# A minibinder against a Fis family transcriptional regulator

The target was a Fis family transcriptional regulator from Burkholderiaceae.

Target sequence: MSKRRRHRGRPARETGALPSVIRFSRGAELQLQLVPHVELEKLRDGTATEESWHTLAFRINVGQMLAQQHFAHAGDVLDAMARGVVAVAEVGKRFRRVGRFGCTGDEFRAIGAALTLTDDMQEATTRRQQLHATQTVYALATQRGAAATGELLPTRHA

Starting binder sequence: MSEIQKKVHKIIKELFEVAFTTGNRDRVDRLIAKIKSLDPETYKEFKKSPGFKYIKYYLFLLKEEEKK

Co-folded model of the target and the binder:
Amino acid sequence: MSKRRRHRGRPARETGALPSVIRFSRGAELQLQLVPHVELEKLRDGTATEESWHTLAFRINVGQMLAQQHFAHAGDVLDAMARGVVAVAEVGKRFRRVGRFGCTGDEFRAIGAALTLTDDMQEATTRRQQLHATQTVYALATQRGAAATGELLPTRHA
Amino acid sequence: MSEIQKKVHKIIKELFEVAFTTGNRDRVDRLIAKIKSLDPETYKEFKKSPGFKYIKYYLFLLKEEEKK
């Protein structure tokens, strides 16, 4: 039970002060980011499951949401995220058609780049922004059904 | 979507907020129990979702951080 103490005296009245949002250590944050990257490797090596694909699709759509909400003027970011969304959707469509998960080299690179951008955007956004994006993706996936999860957001930029 | 399903999805949104902000385990457990009690079918689908996987990861990591 330690007393609350500011290392620097912030002069402004911070109503609500710092939010009581829990901050993970750097190592813990990296562990969270690794989860989708591991699932992507499973697409390449043929061990991916339907859960693997859903994890990738969910993460990529969170990244797409972050890009549209907070990086809307960064055309390169929007384009790379859109390529990732299309790629993960194609993987899902192929699975529904032939019953196996796999990705082409181009799809692997597009999904991987989108995951890396999502990690970068997560580090450049607040936990509240990330929470809102995650809640929105969950709501869209629920309303539209799991089969449409790969392209929850329009791939055309606004 | 039924009225009960709508209520459960609102509780799921609160669960995301609690897990991502305070990580209060008693509140998380109570919300999960409430979801399961109100609509077991929606609970089964939620448990399979990547959203639930991330909540479990956040809670697991918070527990590990507190042990240090």

All structures and binding effects described here were predicted by computer; none was measured in a laboratory.

## The start of helix 4 and its companion helix

With Pro50→Ala in the binder's helix 4, the modelled complex seemed about as tightly bound as before. Alanine frees a backbone that proline constrains, but neither version could be placed reliably on the target. The starting sequence remained the working design.

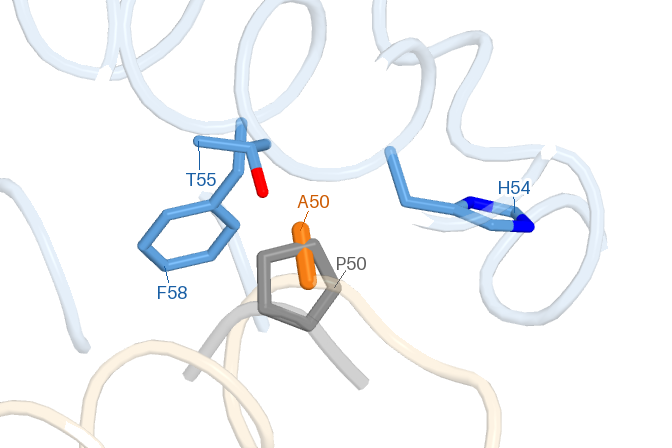
Pro50→Ala near target His54, Thr55 and Phe58, with the old side chain in gray, the new one in orange and target residues in blue. In every panel, a dashed line is a polar contact in that particular model; some don't hold up in repeat predictions, and the text doesn't count them.

The Glu17→Gln + Pro50→Arg variant was predicted to bind less tightly than the working design. It removed a negative charge from helix 1 and added a positive one to helix 4. With the binding position still uncertain, no contact explained the loss.

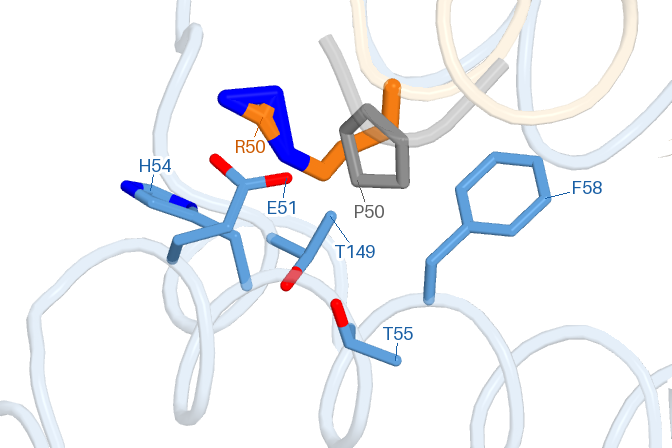
Pro50→Arg near target Glu51, His54, Thr55 and Phe58.

Swapping in Phe20→Val + Tyr58→His left a weaker predicted binder. Both replacements reduced the hydrophobic surface on offer, one on each helix, but again there was no dependable complex to interpret.

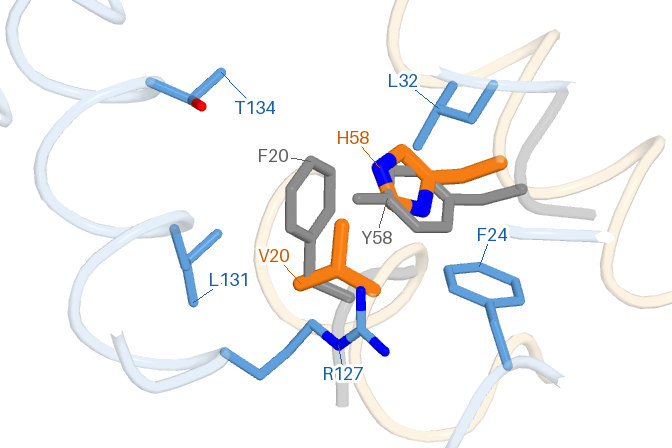
Phe20→Val + Tyr58→His with target Phe24, Leu32, Arg127, Leu131 and Thr134.

Introduced into the working design, Lys53→Arg produced a gain in predicted binding. A well-defined complex appeared for the first time, with Arg53 lying against target Glu51 and forming a salt bridge to it. Both side chains are positive, but arginine's flat guanidinium group can donate paired hydrogen bonds to a carboxylate, which may have anchored helix 4. This variant became the working design.

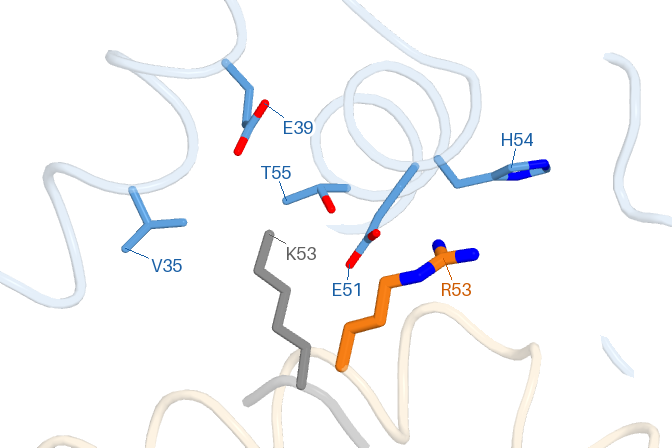
Lys53→Arg among target Glu39, Glu51, His54 and Thr55.

## The polar edges and aromatic centre

Glu17→Met + Glu65→Gln marked a large regression in predicted binding. Binder Glu17 had rested on target Leu131, while Glu65 had touched target Phe24 and Ser25, hydrogen-bonding to the serine's side chain and backbone. Without the two acids the complex became uncertain, and the pairing concealed which replacement mattered.

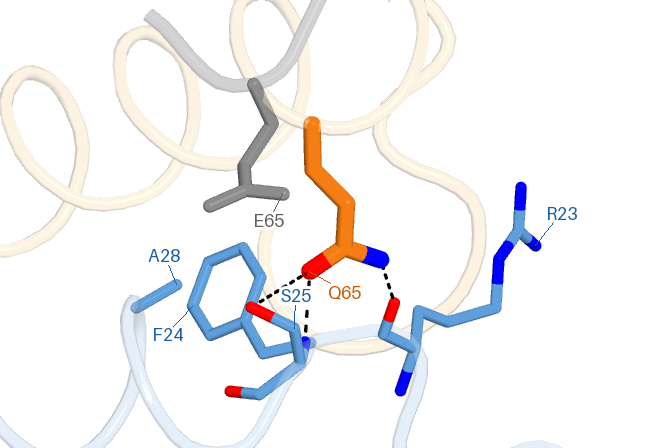
Glu65→Gln beside target Arg23, Phe24, Ser25 and Ala28.

The Phe16→Ile variant was expected to bind less avidly than the working design. The phenyl ring in helix 1 had lain against target Thr134, Gln135 and Tyr138, whereas isoleucine gave no clear binding position. A shorter, branched side chain probably could not span that surface.

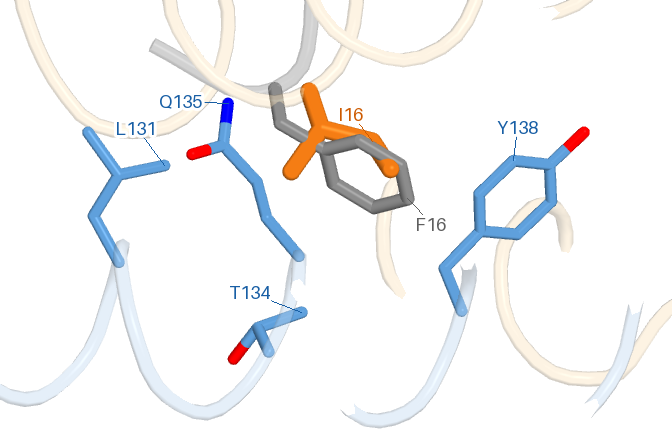
Phe16→Ile facing target Leu131, Thr134, Gln135 and Tyr138.

With Arg53→Ser + Glu65→Ala, the modelled complex seemed more loosely bound and lost its definition. Serine could not reproduce the salt bridge to target Glu51, and alanine had no polar group for target Ser25. Helix 4 thus gave up attachments near both ends, either of which might have accounted for the decline.

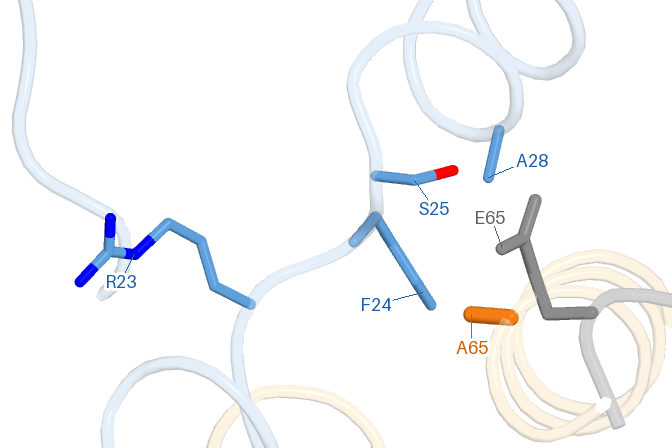
Glu65→Ala beside target Arg23, Phe24, Ser25 and Ala28.

The Tyr54→His variant was predicted to bind far less tightly. Binder Tyr54, in helix 4, had packed against target Phe58 and hydrogen-bonded to target Arg59; with histidine, no reliable complex formed. The smaller, more polar ring likely lacked the reach and hydrophobic area for this site.

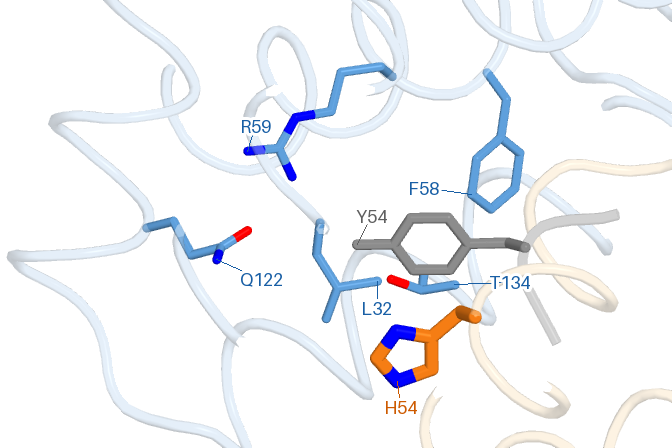
Tyr54→His near target Leu32, Phe58 and Arg59.

Swapping in Phe16→Leu gave a weaker predicted binder, with no settled position on the target. Like isoleucine, leucine kept the hydrophobic character but gave up the ring that had met target Thr134, Gln135 and Tyr138. Together the two variants suggested that size and flatness mattered here.

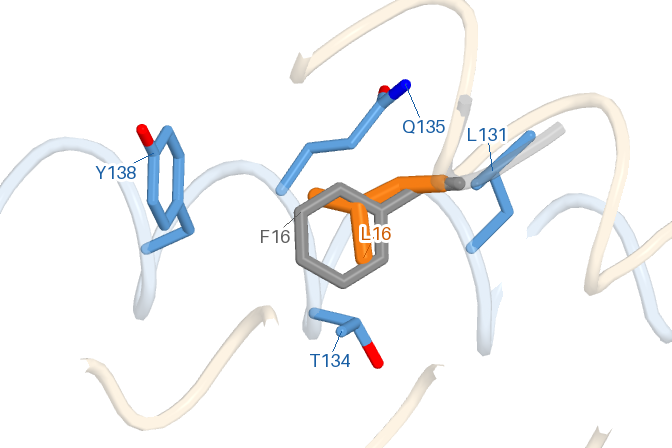
Phe16→Leu facing target Leu131, Thr134, Gln135 and Tyr138.

Introducing Tyr57→Arg produced a large loss in predicted binding. The tyrosine in helix 4 had covered target Val35, and its removal left the complex poorly defined. A flexible, charged side chain was presumably a poor partner for that nonpolar spot, despite the target glutamates nearby.

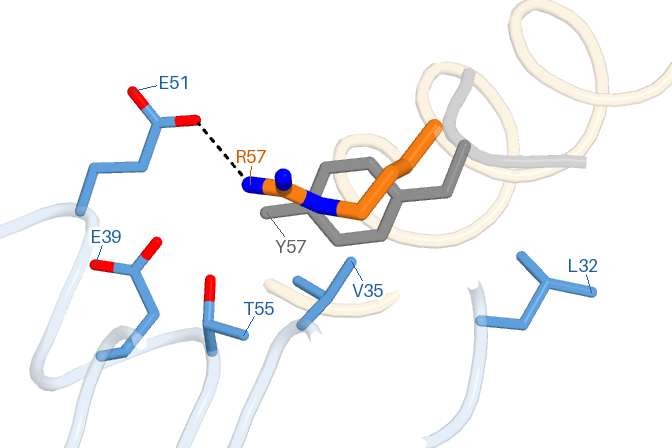
Tyr57→Arg near target Val35, Glu39 and Glu51.

## Helix 1 along the target's Arg127–Tyr138 stretch

Ile12→Val + Phe20→Met was a predicted improvement and became the working design. Binder Val12 touched target Tyr138 as isoleucine had. Phe20 had packed on target Arg127, Leu131 and Thr134; Met20 kept the last two, reached Gln130 and made a hydrogen bond to Arg127 through its backbone. Methionine's flexibility may have let the helix seat better, though neither replacement was tested alone. Some packing disappeared elsewhere, between binder Phe16, Phe46 and Arg53 and target Gln135, Tyr138 and Glu51, respectively.

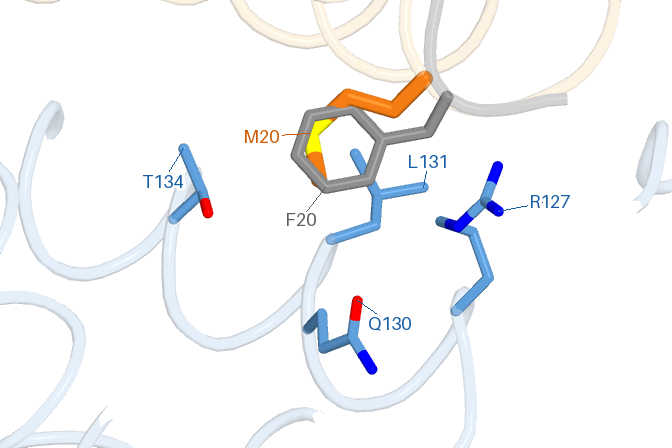
Phe20→Met against target Arg127, Gln130, Leu131 and Thr134.

The Lys13→Ile + Phe16→Ala variant was expected to bind less avidly. Ile13 preserved lysine's packing and backbone hydrogen bond with target Gln135. Ala16, however, only grazed target Leu131 and Gln135, where the ring had engaged Phe58, Thr134 and Tyr138. Binder Arg53 also regained packing on target Glu51 while losing bonds to Glu39 and Thr55. The missing ring was the likelier cause, given the earlier replacements at that position.

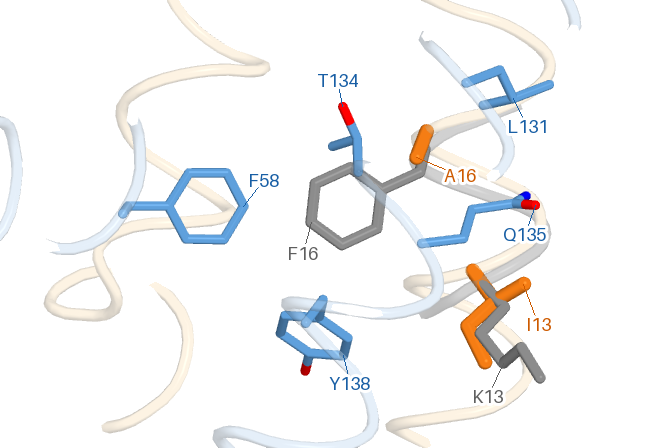
Phe16→Ala + Lys13→Ile facing target Phe58, Thr134, Gln135 and Tyr138.

With Met20→Ser + Thr21→Ser, the modelled complex seemed far looser and could no longer be placed with confidence. Besides the packing of Met20, this end of helix 1 had supplied Thr21, which touched target Val21 and formed a backbone-to-backbone hydrogen bond with target Ile22. Serine has the same backbone groups, so the loss of nonpolar bulk was the more plausible explanation.

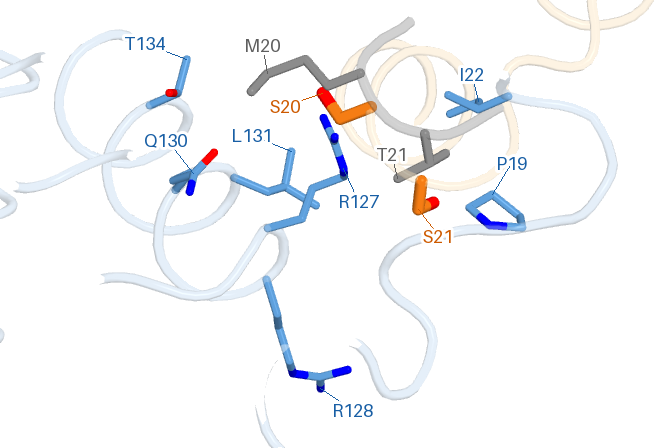
Met20→Ser + Thr21→Ser near target Ile22, Arg127, Leu131 and Thr134.

## Around the target's Ser20–Leu32 segment and Arg128

The Pro50→Ala + Leu61→Val variant was predicted to bind more tightly and was carried forward. Binder Ala50 met target His54 and Phe58 just as proline had. Val61 retained leucine's contacts with target Phe24, Ala28 and Leu32 but not Gln31.

Elsewhere, binder Thr22 reached target Ser20, binder Tyr54 packed on target Arg59, and Arg53 bonded to the backbone of target Glu51, while binder Glu65 lost its bond to the backbone of target Ser25. The smaller valine may have let helix 4 settle differently. Ala50 could still have contributed, since its earlier neutral result came from a design with no defined complex.

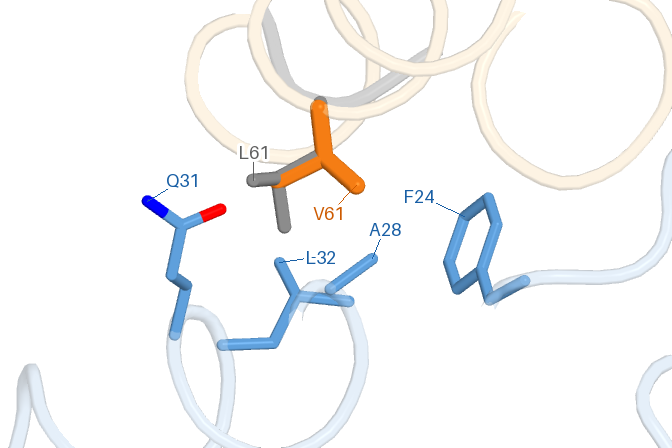
Leu61→Val against target Phe24, Ala28, Gln31 and Leu32.

Swapping in Glu17→Lys left a weaker predicted binder. By this stage Glu17 formed a salt bridge with target Arg128. Lysine kept the packing on target Leu131 but replaced that attraction with a like charge, the probable cause of the loss. Binder Lys13 gained a contact with target Tyr138, and binder Thr22 left target Ser20.

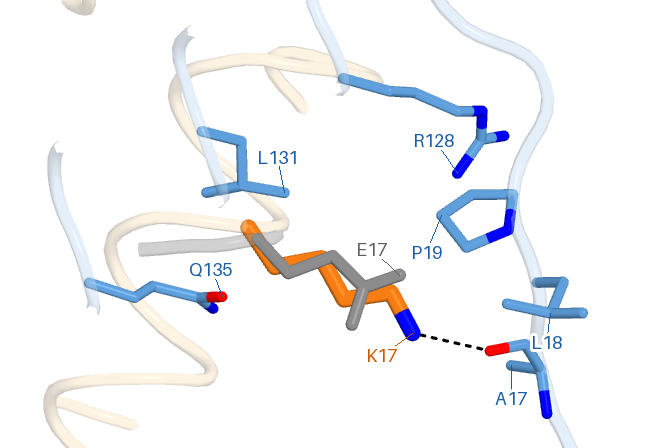
Glu17→Lys near target Arg128, Leu131 and Gln135.

Introducing Glu17→Arg + Leu62→Glu produced a large loss in predicted binding. Arg17 also kept target Leu131 and forfeited the bridge to Arg128. In helix 4, Leu62 had nestled against target Ile22 and Phe24, whereas glutamate merely brushed Phe24. The binder shifted, with His9 leaving target Tyr138 and Thr21 losing its backbone bond to target Ile22. Placing a charge on a hydrophobic patch probably compounded the charge reversal.

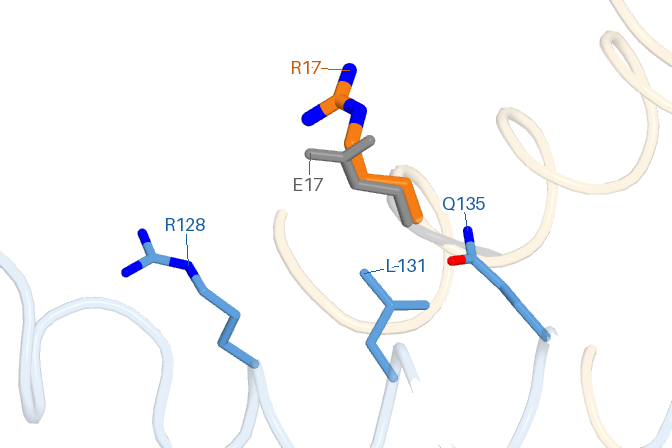
Glu17→Arg near target Arg128, Leu131 and Gln135.

Met20→Tyr + Thr21→Trp was a steep regression in predicted binding. The original pair had fitted against the target's Leu131 region and Val21–Ile22 loop; the two large rings gave no trustworthy complex. Crowding was a reasonable inference, perhaps chiefly from tryptophan, since position 20 had once accommodated phenylalanine.

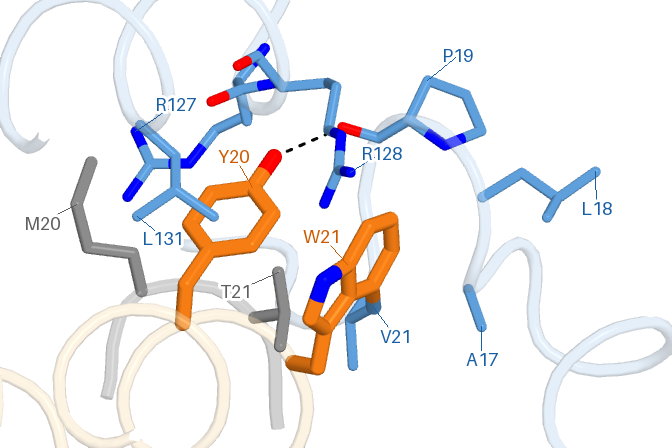
Thr21→Trp + Met20→Tyr near target Pro19, Val21, Arg127 and Leu131.

## The two ends of helix 4

The Glu65→Gln + Lys68→Gln variant was expected to bind more avidly and became the working design. Glu65 had hydrogen-bonded to target Ser25 and touched Ser25 and Ala28. Gln65 exchanged Ala28 for Phe24, kept the serine bond and added bonds to the backbones of target Arg23 and Ser25. Binder Gln68, at the chain's end, gave up lysine's bond to Ser25 and made no lasting contact.

An amide can donate hydrogen bonds as well as accept them, which plausibly suited this exposed loop backbone, although Gln65 was never tested alone. Its presence here also hinted that Met17 had caused the earlier loss with Glu17→Met + Glu65→Gln, albeit in a different background.

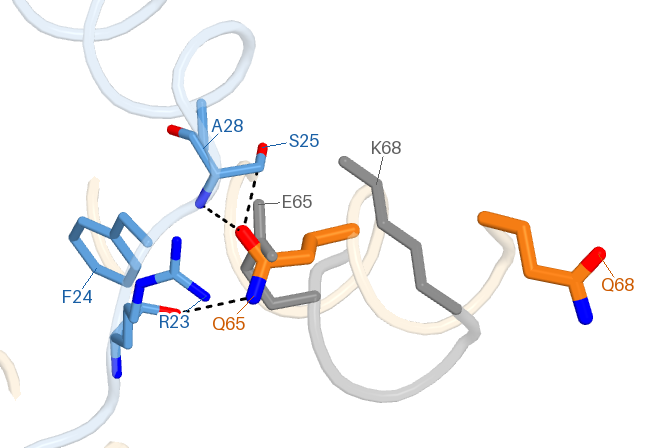
Glu65→Gln + Lys68→Gln beside target Arg23, Phe24, Ser25 and Ala28.

With Gly51→Pro, the modelled complex seemed more tightly bound, and the replacement was kept. The binder's glycine had scarcely reached target Phe58, whereas proline packed against both Phe58 and Tyr138. Its ring likely filled a gap between the target's aromatic side chains and may have stiffened the start of helix 4, outweighing the packing lost between binder Tyr54 and target Arg59.

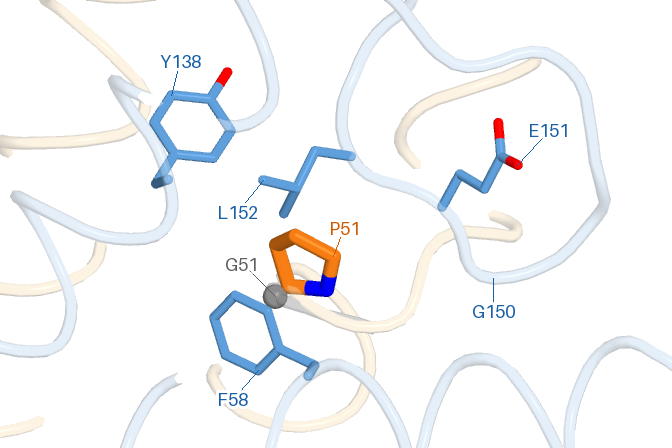
Gly51→Pro against target Phe58 and Tyr138.

## The complete interface

That variant was the best overall, with a confidently modelled interface and far stronger predicted binding than the starting design. It carried Ile12→Val + Phe20→Met + Pro50→Ala + Gly51→Pro + Lys53→Arg + Leu61→Val + Glu65→Gln + Lys68→Gln.

Final binder sequence: MSEIQKKVHKIVKELFEVAMTTGNRDRVDRLIAKIKSLDPETYKEFKKSAPFRYIKYYLFVLKEQEKQ

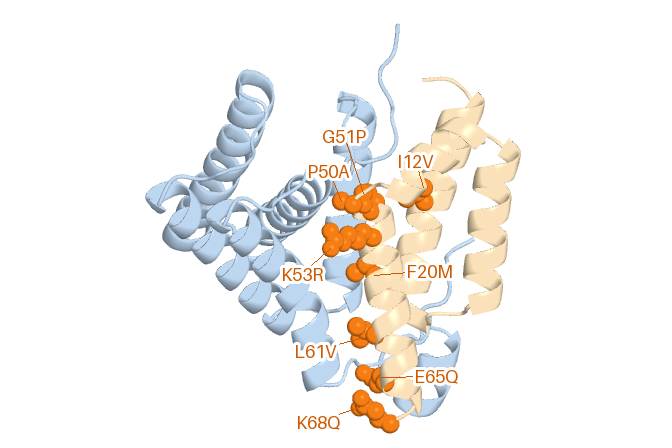
The whole final complex, with the target in pale blue, the binder in pale orange and side chains that differ from the start as orange spheres.

The predictions favored a hydrophobic centre shared between two binder helices. Phe16, Pro51 and Tyr54 gathered around target Phe58, with Phe16 and Pro51 joining His9, Val12 and Lys13 on target Tyr138. Binder Tyr57 covered target Val35, while Tyr58, Val61 and Leu62 lined the nonpolar patch around target Ile22, Phe24 and Leu32. At the end of helix 1, the preferred pair was a flexible Met20 against target Leu131 and a compact Thr21 against the target loop.

Around that centre, the models favored matched polar groups on the binder: arginine at 53 for target Glu51, glutamate at 17 for target Arg128, and an amide at 65 for the target's Arg23–Ser25 backbone. They disfavored giving up phenylalanine at binder position 16 or tyrosine at 54 or 57, and placing a positive charge at 17. On the weaker evidence of paired replacements, they also argued against an acid at 62 and against making positions 20 and 21 both very small or both bulky.